The target is a GNAT family N-acetyltransferase from Streptomyces.

Target sequence: MTETTAVPAPRAVPADTGPTDGGGPSPTPTPALLTPGEAARALTDAPVRLTRGFLGLDPVTRNTALLARQITDREIRVTRYDRALLGYTVNPLQPRQVMVATTSTDPAPLEALLDFLAVYQRATSFVAEVPDGSPVLTALEGCGFIPGGILRGHLFHTGRYRDVLVLHTDREG

Starting binder: MSERVKKVIDELDKILEEAKDPDLRDSIYAAKRQLIYSVLDPDGGFDEEESIKAMNEKIAIFKKYLEENR

The two are predicted to dock like this:
Amino acid sequence: MTETTAVPAPRAVPADTGPTDGGGPSPTPTPALLTPGEAARALTDAPVRLTRGFLGLDPVTRNTALLARQITDREIRVTRYDRALLGYTVNPLQPRQVMVATTSTDPAPLEALLDFLAVYQRATSFVAEVPDGSPVLTALEGCGFIPGGILRGHLFHTGRYRDVLVLHTDREG
Amino acid sequence: MSERVKKVIDELDKILEEAKDPDLRDSIYAAKRQLIYSVLDPDGGFDEEESIKAMNEKIAIFKKYLEENR
């Protein structure tokens, strides 16, 4: 029996130890941290229905330089896991609370991110903002996110305002 | 979420219904987000009394802005 059955955790910048992932030759993709420029291009290139409102970003401008600056300034980390883009940033007012986003309807990449953050960032509270009607809501519900609030009319897109759902889940970190 | 916090959120939503200025709308959303996120963090040390006091001060500012820009 090999130790290759688990989905690898996203790579972290370790203080003085390496990742504990047993990472043998597995078809499971390895998460990759994107630079802000790479993240901006990836978010701009992805379907708008999956990226709308990603961590409060809205690439409607299609200005990747501006988007990359926003990613840097807001300390957003974006990783690619298979075909999914995943993002997180720490709430500066509540350091164990992490805001997260996904571009996938599949909960598995997001679950891997949450596990990583709970272990390596010691996060205990997770919040996601999702435009009403977004397909990625399926992934969030699959990870145990539940409704926590509504930002009515917050997202402006294609000439109209849309509600943004605030979802949350807790983990022991 | 306590009834006091819900009433504050409702007040912010009422102001938002009348607010057309994008800067005012952004400020209302920032205040609302701050309150919701604080309540949602079970380990964050949420101080309801101080939070409501701070929000009521912001609400008074928002209402004044709204009246001056009707």

All structures and effects on binding described here were computed, not measured.

## Round 1

The binder received R25→E, Y37→Q and S38→Y. R25 had grazed target G153 and Y161, and S38 target Q94, while Y37 lay against target Q97, M99 and V127 and hydrogen-bonded to E129. Predicted binding fell sharply, with no reliable placement of the binder. Losing the well-embedded Y37 ring is a plausible but unproven cause.

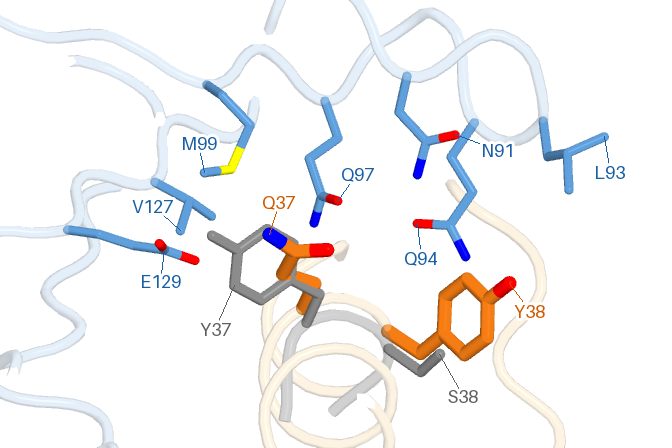
Y37→Q and S38→Y near target Q94, Q97, M99, V127 and E129, with old side chains gray, new ones orange and target residues blue. Only one of the repeated predictions is pictured each time, with dashes for its possible hydrogen bonds; some don't hold up in repeat predictions, and the text doesn't count them.

## Round 2

The changes were R4→K, L40→V and G45→P. Only L40 had made steady contact, with target G148 and H168. With these applied, predicted binding rose, and all three were carried forward. V40 still met target H168, P45 reached target Q94, and K4 stayed clear. Proline may have steadied the loop, though the credit cannot be divided.

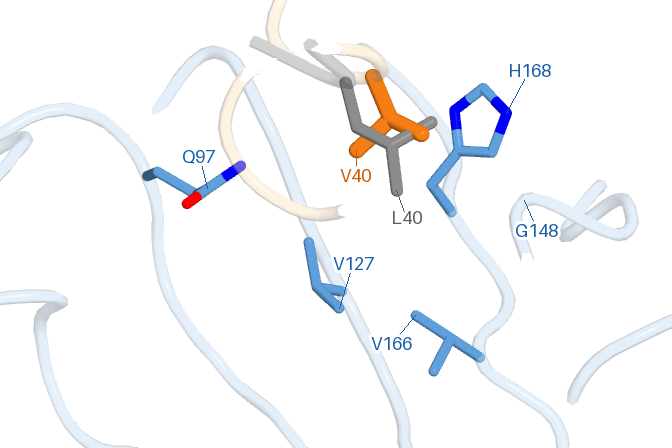
L40→V beside target G148, V166 and H168.

## Round 3

R33→N, V40→N and D43→Y came together. R33 had formed a salt bridge with target E129 and a hydrogen bond to H154; V40 touched target H168, and D43 hydrogen-bonded to target T124. This was likely a far poorer binder than the best design so far. It docked differently, with N33 hydrogen-bonded to target E129, Y43 to target D170, and N40 detached. Losing the charge pair and a nonpolar contact may both have mattered.

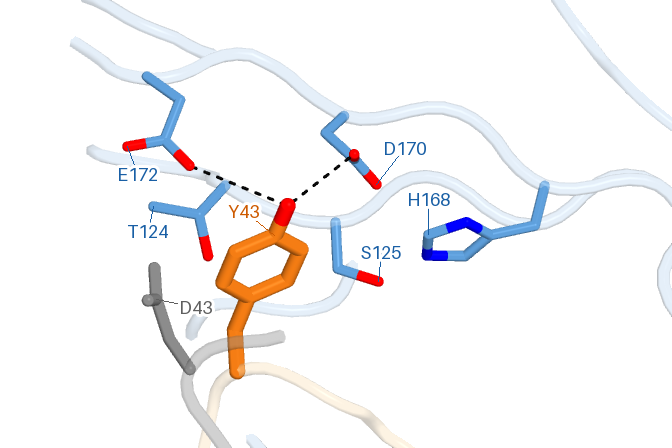
D43→Y near target T124, S125 and D170.

## Round 4

D23→E lengthened a helix 2 residue that had no steady target contact. The change left expected binding about the same and was not kept. E23 also stayed clear of the target, which probably explains the indifference.

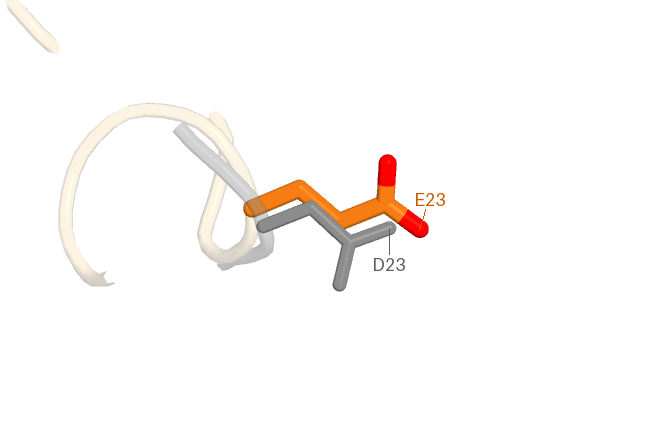
D23→E, with no target residue close enough to draw.

## Round 5

Helix 2 took K32→R, R33→K and I36→L. K32 had touched target L151 and hydrogen-bonded to the I150 backbone, R33 engaged target E129 and H154, and I36 rested on target G149 and V166. The prediction was a steep drop in binding. K33 kept the salt bridge but lost target H154, R32 switched to the target's R152 backbone, and L36 added target L151. Binder Y29 lost its hold on target L151 and R152, so these conservative swaps may have disturbed their neighbor.

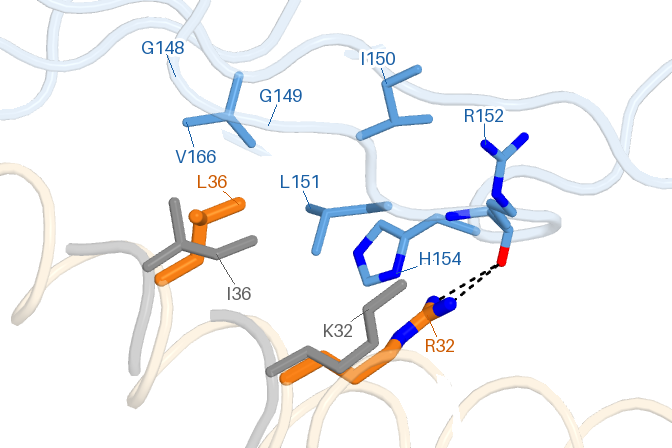
I36→L and K32→R near target G149, I150, L151, R152 and V166.

## Round 6

Next came L16→D, R33→F and P42→I. L16 had brushed target R152, R33 paired with target E129, and P42 sat against target D170. Modelled binding went far down, and no trustworthy complex emerged. Phenylalanine cannot replace a salt bridge, although the other changes could also have hurt.

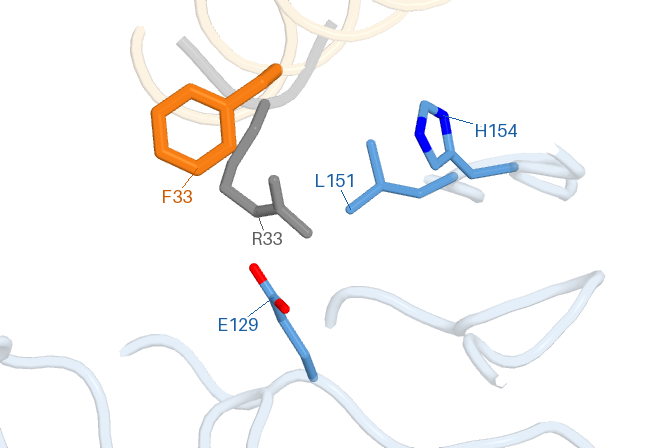
R33→F near target E129, L151 and H154.

## Round 7

P42→T replaced the loop proline lying against target D170. The result was likely on par with the best design so far and was set aside. T42 hydrogen-bonded to target D170, while binder D43 lost its bond to target T124, perhaps an even trade.

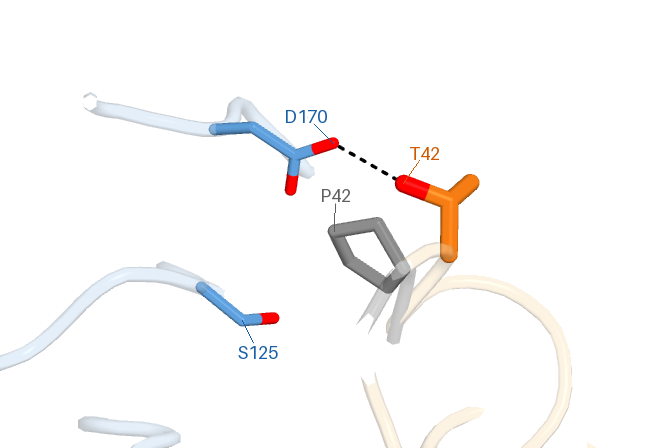
P42→T beside target S125 and D170.

## Round 8

The changes were D13→A, K32→F and D41→Q. D13 had formed a salt bridge with target R152, K32 contacted target I150 and L151, and D41 skimmed target Q94, Q97 and S125. Together they made the binder much weaker in prediction, leaving its position uncertain. The missing salt bridge is one candidate explanation.

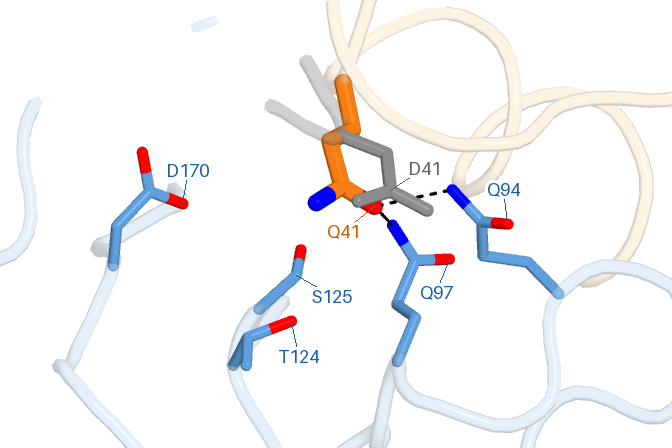
D41→Q near target Q94, Q97 and S125.

## Round 9

K32→W, R33→K and D41→Y altered the residues facing target I150 and L151, E129 and H154, and Q94, respectively. Computed binding was sharply down. Both new rings made broad contact, W32 with target G149 through L151 and V166, and Y41 around target R96. However, binder I36 lost target G149 and V166, and K33 missed target H154. Tryptophan may simply have displaced a useful neighbor.

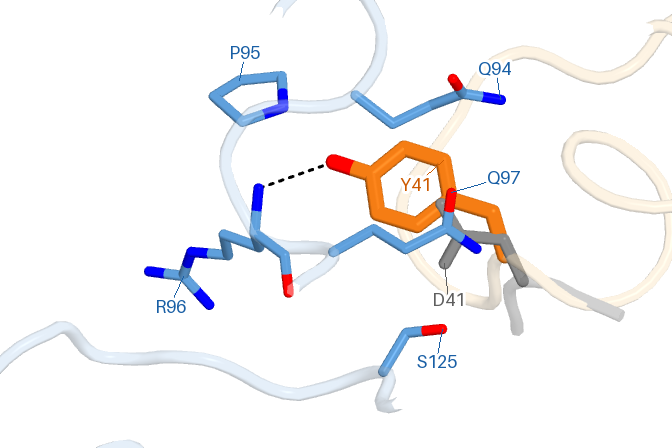
D41→Y near target Q94, R96, Q97 and S125.

## Round 10

V40→P changed the helix 2 residue touching target H168. With this applied, predicted binding dropped steeply. P40 still reached target H168, but binder Y37 no longer nestled against target Q97. Proline lacks a backbone amide hydrogen and probably distorted the end of the helix.

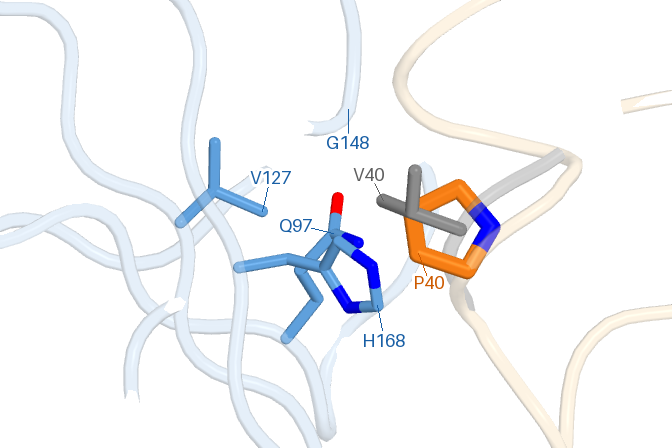
V40→P near target Q97, G148 and H168.

## Round 11

Y29→V removed a ring that lay against target L151, R152 and H154, along with hydrogen bonds to the target backbone from R152 through H154. This was likely a poorer binder. V29 retained contact with target L151 and H154 but none of those bonds, suggesting that tyrosine's reach and hydroxyl mattered.

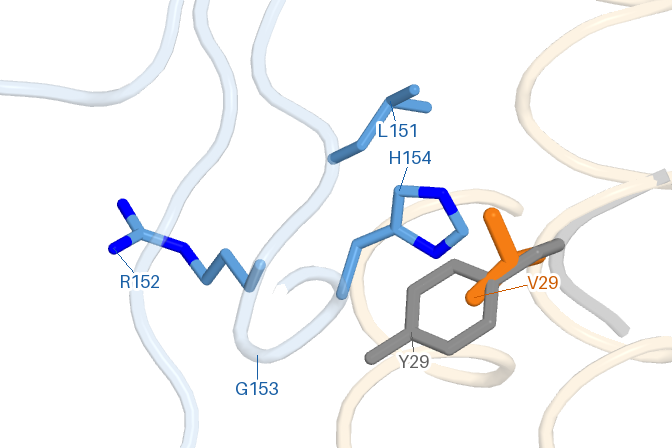
Y29→V beside target L151, R152, G153 and H154.

## Round 12

D13→E added one methylene to the helix 1 acid paired with target R152. The change left the binder with far lower expected affinity. E13 kept the salt bridge but lost the close packing against that arginine. Charge alone seemed insufficient, though so small a difference in contacts hardly explains the size of the loss.

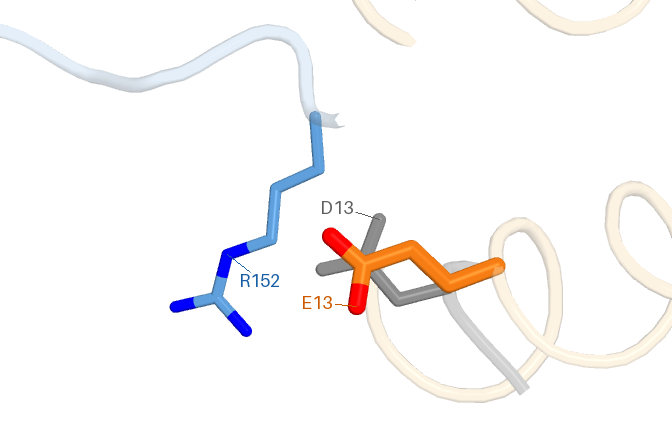
D13→E beside target R152.

## Round 13

D13→W, D41→Q and D43→N removed three acids, which had respectively paired with target R152, grazed the target around Q94, and hydrogen-bonded to target T124. The prediction was much weaker binding, without a dependable docking arrangement. As in round 8, both D13 and D41 were replaced, so the blame could not be assigned.

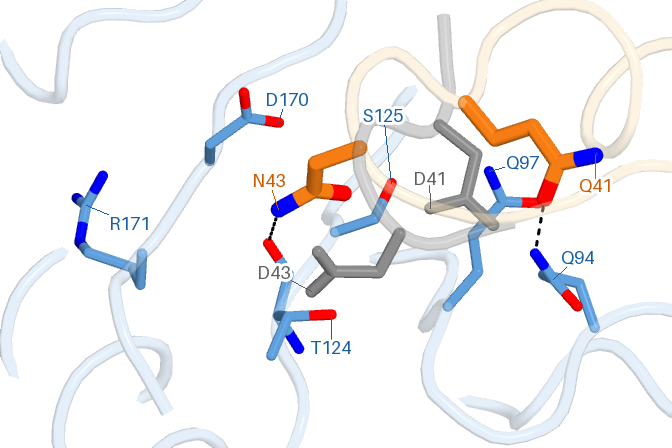
D41→Q and D43→N near target Q94, T124, S125 and D170.

## Round 14

This round combined Y29→L, K32→L and D41→Q. Y29 had gripped target L151 through H154, K32 met target I150 and L151, and D41 lay lightly near target Q94. Modelled binding went down. L32 only brushed target L151, and Q41 settled against target Q94 and S125. Like valine, L29 touched target L151 and H154 without the backbone hydrogen bonds, which could account for the decline.

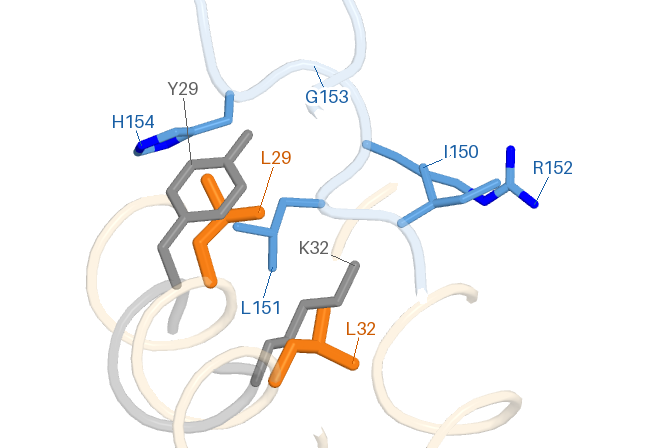
Y29→L and K32→L along target I150 through H154.

## Round 15

D13→N neutralized the partner of target R152 while preserving its size. This was likely a far poorer binder than the best design so far. N13 still touched target R152, but the salt bridge vanished, and binder Y29 lost its bonds to the target backbone at R152 and H154. Taken with D13→E, this suggested that both charge and short length were needed.

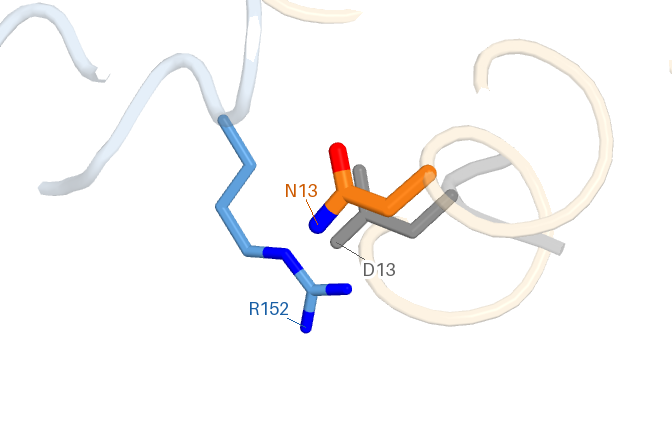
D13→N beside target R152.

## Round 16

K32→L alone replaced the lysine that touched target L151 and hydrogen-bonded to the I150 backbone. The change raised expected affinity and was kept. L32 gave up the hydrogen bond but stayed against target L151, which binder R33 now touched too. A moderately sized nonpolar side chain probably suited that leucine better, implying that this change was not the problem in round 14.

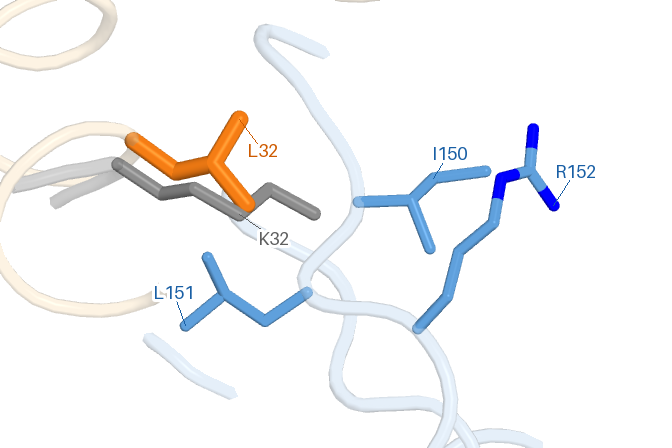
K32→L near target I150, L151 and R152.

## What the predictions favor

The best design overall carried R4→K, K32→L, L40→V and G45→P. It had a confidently modelled interface and was predicted to bind far better than the start.

Final binder: MSEKVKKVIDELDKILEEAKDPDLRDSIYAALRQLIYSVVDPDGPFDEEESIKAMNEKIAIFKKYLEENR

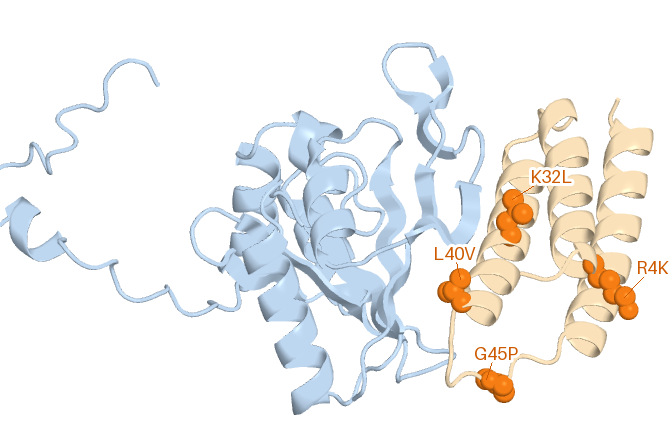
The final complex, with the target pale blue, the binder pale orange and the changed side chains as orange spheres.

The predictions favor a precise fit around target L151 through H154. The binder needs aspartate at 13 to pair with target R152, tyrosine at 29 to hydrogen-bond to the backbone there, and a nonpolar residue such as leucine at 32 against target L151.

Further along helix 2, they favor keeping R33 for target E129 and H154, I36 for target G149 and V166, and Y37 across target Q97, M99 and V127, although these were only changed in combinations. Valine at 40 suited target H168, while binder positions 23 and 42 each tolerated the one substitution tried alone.

The changes to avoid are lengthening or neutralizing D13, making Y29 aliphatic, and putting proline at 40. Extra contacts from bulky rings did not ensure better predicted binding when established contacts were lost alongside them.